Scientist: The target is a bacterial VOC domain-containing protein.

Target sequence: MSSSATATPKPIPDAYRRVTPCLVVQGAAKALEFYGEVFAATERMRFPGPGGTIVHAEIEIGDSVIIVEDPSPYTGTEAPPAGGLPGSPAFLFVYVEDVDAVVARAVELGATLKRAPEDQFYGDRDGSIVDPYGHCWTVATHVEDVAPEEMERRMAAMLEQGGA

Starting binder: SIEHELKLIKLPDGRYALLLIWEDPDDPDKKVEILVIIFNYKDGNITVDEAYKLTFKNGELTSIEEIPTYSSIAVRRILKQL

Colleague: Nothing here is measured; the structures and the effects on binding all come from prediction.

Scientist: Is predicted binding better after the binder mutations I73M and A74Q, or not?

Colleague: Not. It's far worse. In the binder's helix, Ile73 rests on target Tyr16, and Ala74 against target Phe47 and His56. The variant has no reliable placement on the target. Glutamine may be too large for alanine's space, though methionine could also be responsible.

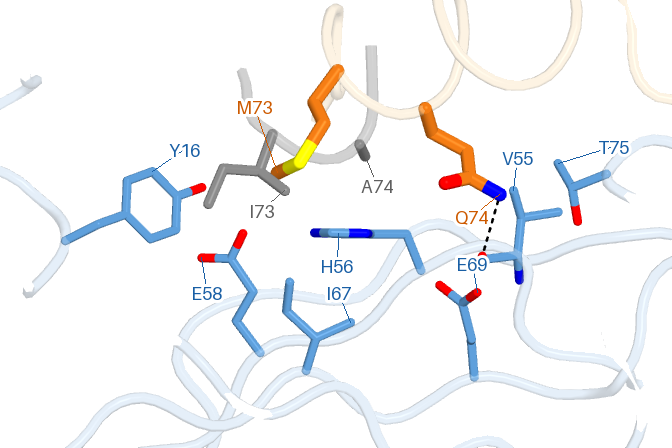
I73M and A74Q near target Tyr16, His56 and Glu58, with old side chains gray, new ones orange and target residues blue. Each close-up shows one of several predicted models, with close polar atoms joined by dashes; a bond that most other predictions lack is treated as absent in the text.

Scientist: In which direction do L20R and I37F push predicted binding?

Colleague: Steeply downward. Binder Leu20, in the second strand, touches target Val55 and Tyr74, while Ile37, in the third, meets target Phe47. Afterward, the binding position is uncertain. A charge on that nonpolar patch and a bulky ring against Phe47 are both plausible causes.

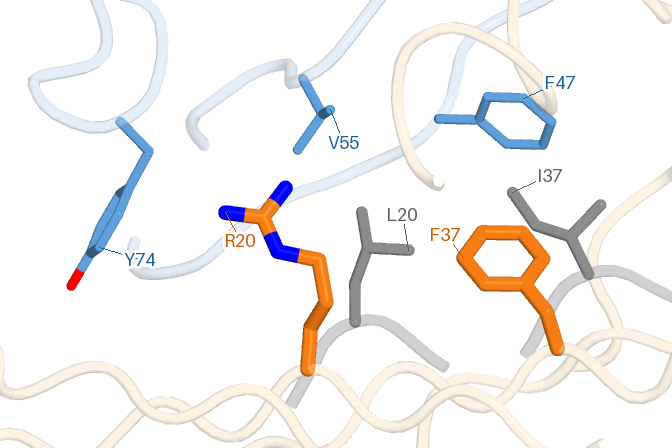
L20R and I37F with target Phe47, Val55 and Tyr74.

Scientist: What do H4P and E66K do to predicted affinity?

Colleague: They reduce it greatly, leaving no dependable docking arrangement. The binder's His4, in the first strand, lies against target Pro73 and Tyr74; its Glu66 makes no lasting contact. Proline lacks a backbone NH and may disrupt the strand, but the charge reversal can't be excluded.

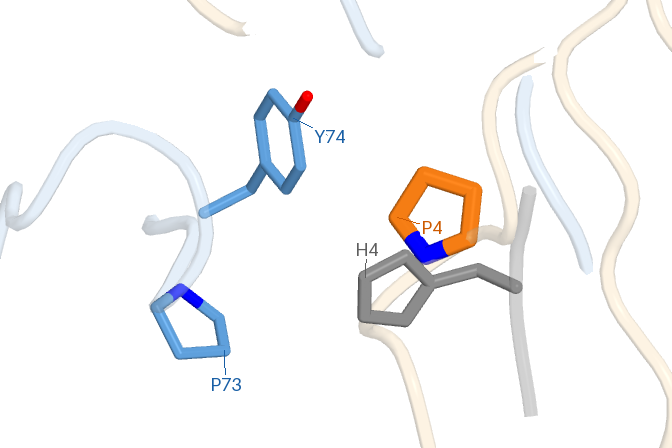
H4P beside target Pro73 and Tyr74.

Scientist: Say we put L20N and L35R into the binder. Gain, loss, or no real change?

Colleague: A large predicted loss, again with no settled position. Binder Leu20 normally covers target Val55 and Tyr74, and Leu35, in the third strand, covers target Phe47 and Pro48. Both replacements are polar and probably suit those oily surfaces poorly.

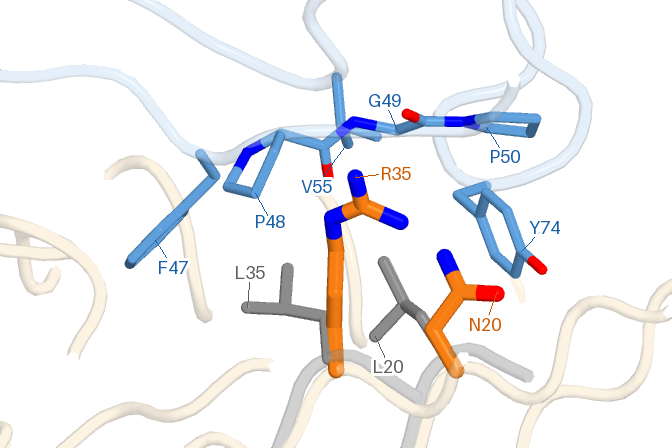
L20N and L35R, laid onto the parent's pose, with target Phe47, Pro48, Val55 and Tyr74.

Scientist: How would you rate L35M with Y70L?

Colleague: Very harmful, the prediction says. Binder Leu35 loses its defined place on target Phe47 and Pro48 as the whole arrangement becomes uncertain. Binder Tyr70, in the loop before the helix, only grazes target Met45 and Phe47 in the parent. Both replacements are hydrophobic, so shape may matter, but the contacts don't explain so large a drop.

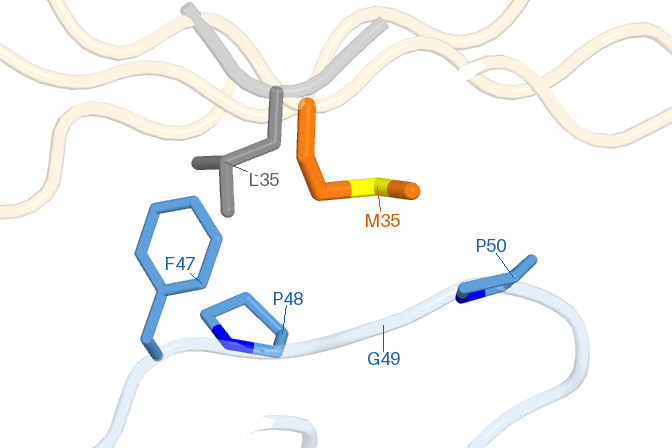
L35M near target Phe47 and Pro48.

Scientist: Is binding better after N45S and I73L?

Colleague: Better, yes, as modelled, and this variant becomes the parent. Binder position 45, in the fourth strand, has no steady contact either way. Leu73 sits on target Tyr16 as isoleucine did. Binder Tyr70 now settles against target Phe47, while binder Ser71 loses its hydrogen bond to target His56. Leucine generally suits helices better than isoleucine, which may help, though the mutations aren't separated.

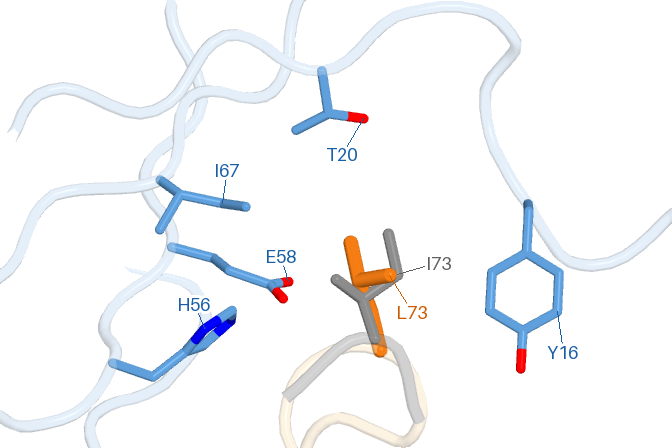
I73L with target Tyr16, Thr20 and His56.

Scientist: Which way do K53Y and T69K move binding?

Colleague: Upward in the prediction, so both are kept. In the binder's fourth strand, Lys53 touches target Pro48; tyrosine reaches Gly49 too, perhaps because a flat ring fits that stretch well. Binder loop residue Lys69 leans on target Met45, as threonine did.

Elsewhere, binder Glu5 gains a backbone hydrogen bond to target Tyr74, and binder Trp22 reaches target Val55. Binder Glu33 meets target Pro50 as binder Ile2 leaves it, and binder Leu35 lets go of target Pro48. The gain can't be assigned to either mutation alone.

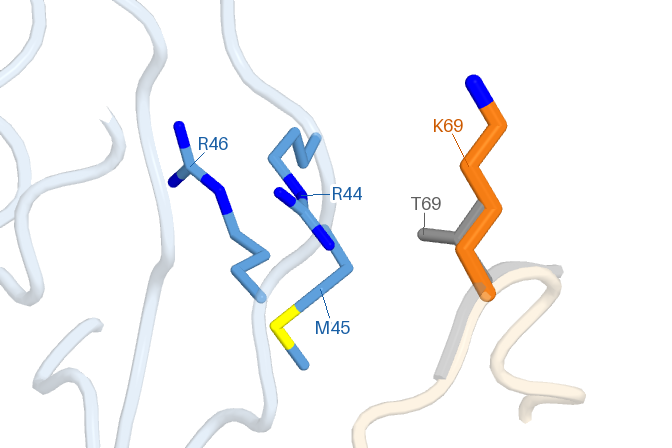
T69K beside target Arg44, Met45 and Arg46.

Scientist: What do E5K and P68E do to affinity?

Colleague: They're predicted to raise it, and both join the parent. Binder Lys5, in the first strand, keeps the hydrogen bond to target Tyr74, which uses the backbone and needs no particular side chain. Binder loop position 68 has no steady contact before or after. Binder Arg76 now lies against target Tyr16, so the benefit may be indirect.

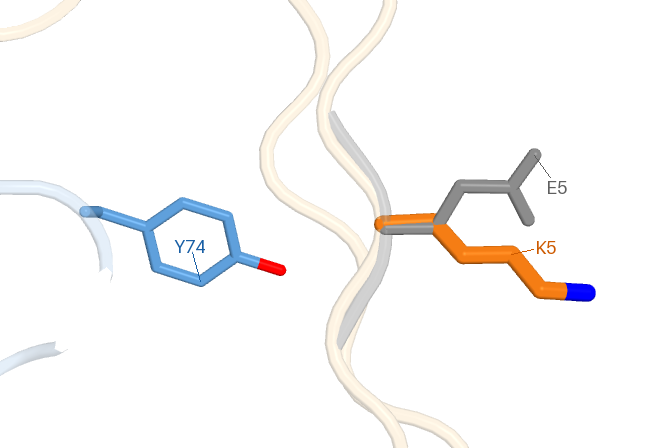
E5K beside target Tyr74.

Scientist: Suppose we introduce S72A and R77E. Gain, loss, or no real change?

Colleague: A heavy predicted loss. In the parent's helix, Ser72 touches target Tyr16. Binder Arg77 hydrogen-bonds to target His56, forms a salt bridge with target Glu69 and rests on target Thr75. Neither replacement holds a contact, and binder Arg76 leaves Tyr16, although some hydrogen bonds form elsewhere. Repulsion between the new glutamate and target Glu69 is a likely contributor.

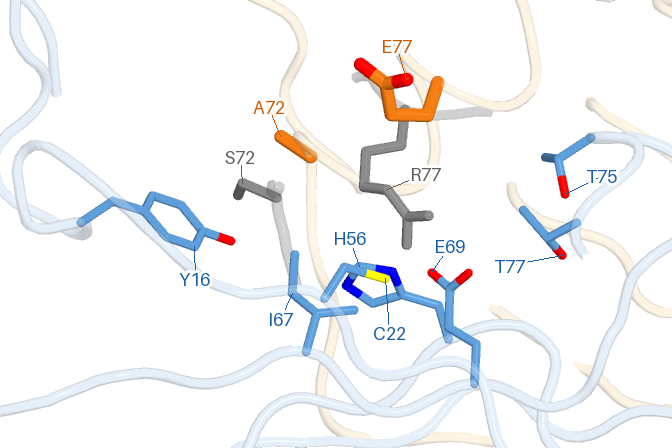
R77E and S72A with target Tyr16, His56, Glu69 and Thr75.

Scientist: Rate W22M together with L73I.

Colleague: Most likely very harmful, by the prediction. Binder Trp22, in the second strand, spans target Gly49, Pro50, Val55 and Tyr74. Methionine retains only Pro50 and Tyr74, suggesting that a thin chain can't replace the broad ring. Binder Ile73 still touches target Tyr16, but binder Ser72 and Arg76 lose it, so the helix may share the blame.

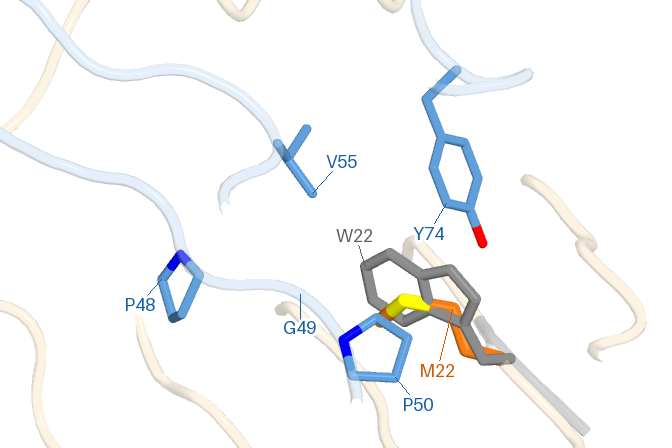
W22M among target Gly49, Pro50, Val55 and Tyr74.

Scientist: Is binding better after I37V and S71H, or not?

Colleague: Not. It's predicted to be much worse. Binder Val37 still reaches target Phe47. The parent's Ser71, just before the helix, touches target Met45 and hydrogen-bonds to target His56 and Glu58; histidine gives these up and contacts target Tyr16 instead. Binder Lys69 also loses Met45. That polar site probably has room only for something small, though the shorter valine may contribute.

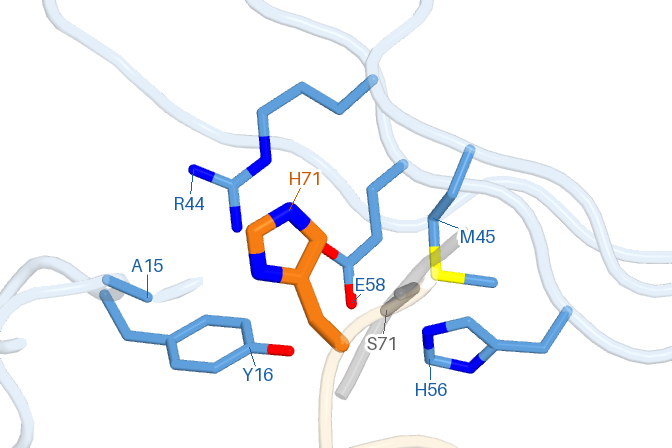
S71H with target Tyr16, Met45, His56 and Glu58.

Scientist: In which direction do H4N and D27S push binding?

Colleague: Nowhere much; the prediction stays put, and so does the parent. Binder Asn4 rests on target Pro73 and Tyr74 just as histidine does, so a ring seems unnecessary there. Binder loop position 27 doesn't engage the target in either form.

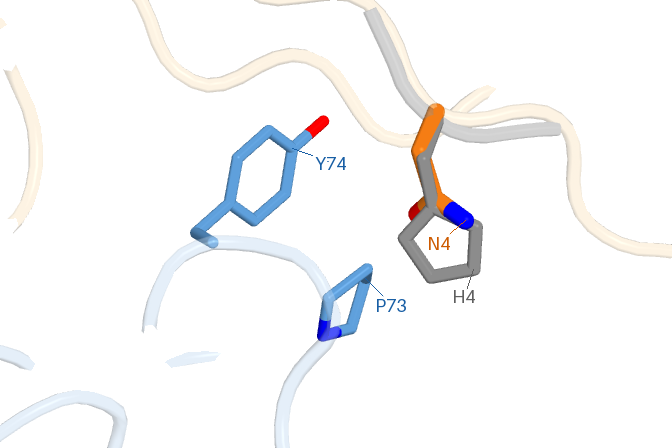
H4N with target Pro73 and Tyr74.

Scientist: What about P25V and V36A? What happens to affinity?

Colleague: They leave predicted affinity about the same, and aren't kept. Binder Pro25 is in a loop and Val36 in the third strand. Neither they nor their replacements hold the target, although Val36 lies between binder Leu35 and Ile37, which do. Neighboring side chains on a strand generally point opposite ways.

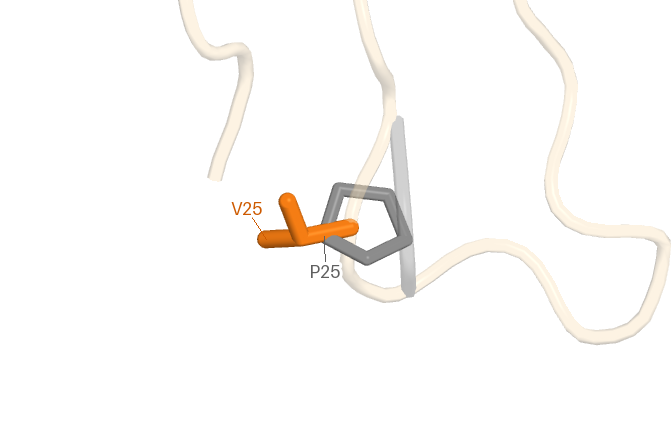
P25V, with no target residue close enough to draw.

Scientist: Say we make K30G and E60K. Gain, loss, or no real change?

Colleague: No real change is predicted, and the parent stays. Binder Lys30 is in a loop and Glu60 in the fifth strand. Neither position has a persistent target contact before or after, which probably explains why their charges matter so little.

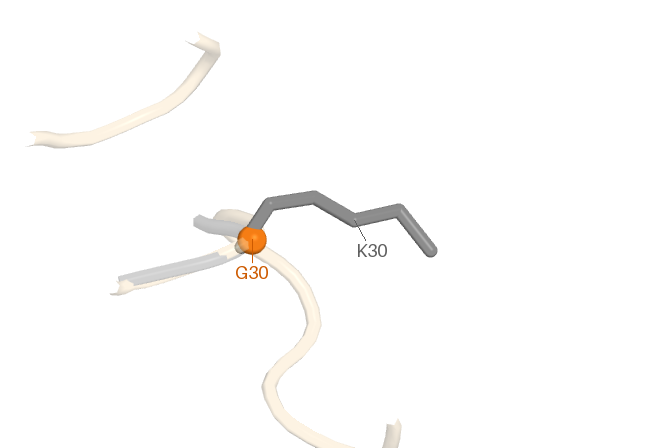
K30G, with no target residue near enough to show.

Scientist: How do you rate H4N paired with I9V?

Colleague: Neutral, by the prediction, so neither is adopted. Binder Asn4 again preserves the contact with target Pro73 and Tyr74. Further along that strand, trimming isoleucine to valine involves no steady target contact.

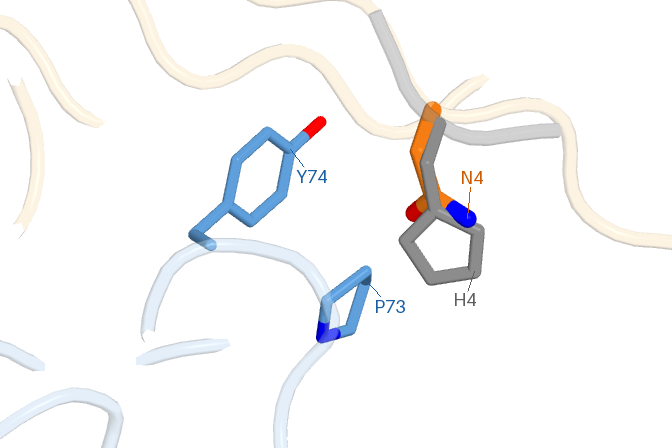
H4N next to target Pro73 and Tyr74.

Scientist: Is binding better after R76N and R77K?

Colleague: No, it's far worse in the model. In the parent's helix, Arg76 both lies against and hydrogen-bonds to target Tyr16; the shorter asparagine does neither. Binder Lys77 keeps the hydrogen bond to target His56 and the salt bridge to target Glu69, but loses target Thr75. Binder Gln81 loses Thr75 too, and binder Ser72 loses Tyr16. Keeping that salt bridge is apparently not enough; the arginines' reach and flat ends may matter.

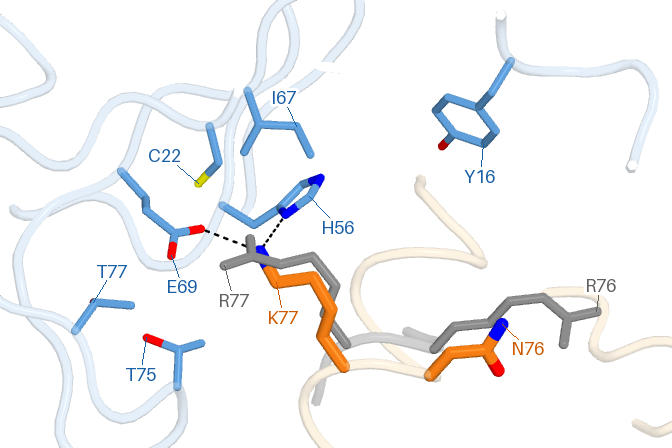
R77K and R76N with target Tyr16, His56, Glu69 and Thr75.

Scientist: Which way do K69T and L73I push binding?

Colleague: Downward, as predicted, so the parent stands. Both restore starting residues. Binder Thr69 still meets target Met45 and binder Ile73 still meets target Tyr16, so the contacts don't explain the decline. It fits a preference for lysine at 69, leucine at 73, or both.

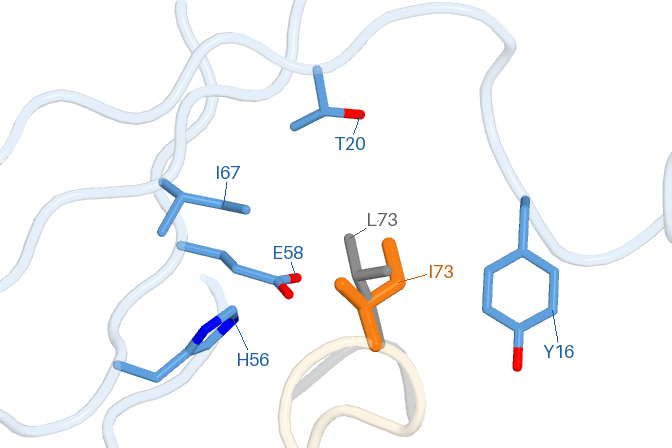
L73I with target Tyr16, Thr20 and His56.

Scientist: Which design comes out best overall?

Colleague: The one carrying E5K, N45S, K53Y, P68E, T69K and I73L. It's predicted to bind far better than the start, with a confidently modelled interface.

Final binder: SIEHKLKLIKLPDGRYALLLIWEDPDDPDKKVEILVIIFNYKDGSITVDEAYYLTFKNGELTSIEEIEKYSSLAVRRILKQL

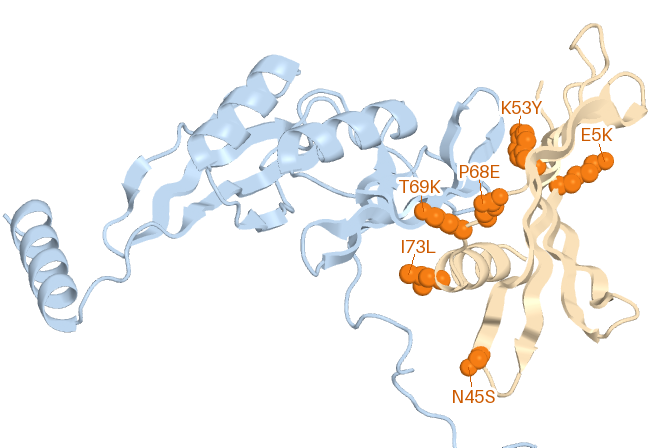
The final complex, with the target pale blue, the binder pale orange and side chains that differ from the start as orange spheres.

Scientist: So what does this target want from a binder?

Colleague: Mutations come in pairs here, so individual preferences are inferences. The predictions favor a hydrophobic sheet face: binder Leu20 and the broad Trp22 on target Val55 and Tyr74, binder Leu35, Ile37 and Ile67 on target Phe47, and binder Tyr53 over target Pro48 and Gly49. The backbone at binder positions 5 and 21 hydrogen-bonds to target Tyr74, while position 4 accepts histidine or asparagine.

Around the helix, they favor small residues at binder Ser71 and Ala74, with the serine bonding to target His56 and Glu58. Binder Lys69 rests on target Met45, binder Ser72, Leu73 and Arg76 gather around target Tyr16, and binder Arg77 pairs with target Glu69.

In the binder, they argue against polar residues on the hydrophobic face, proline at position 4, a smaller side chain at 22, bulk at 71 or 74, a short side chain at 76, and negative charge at 77.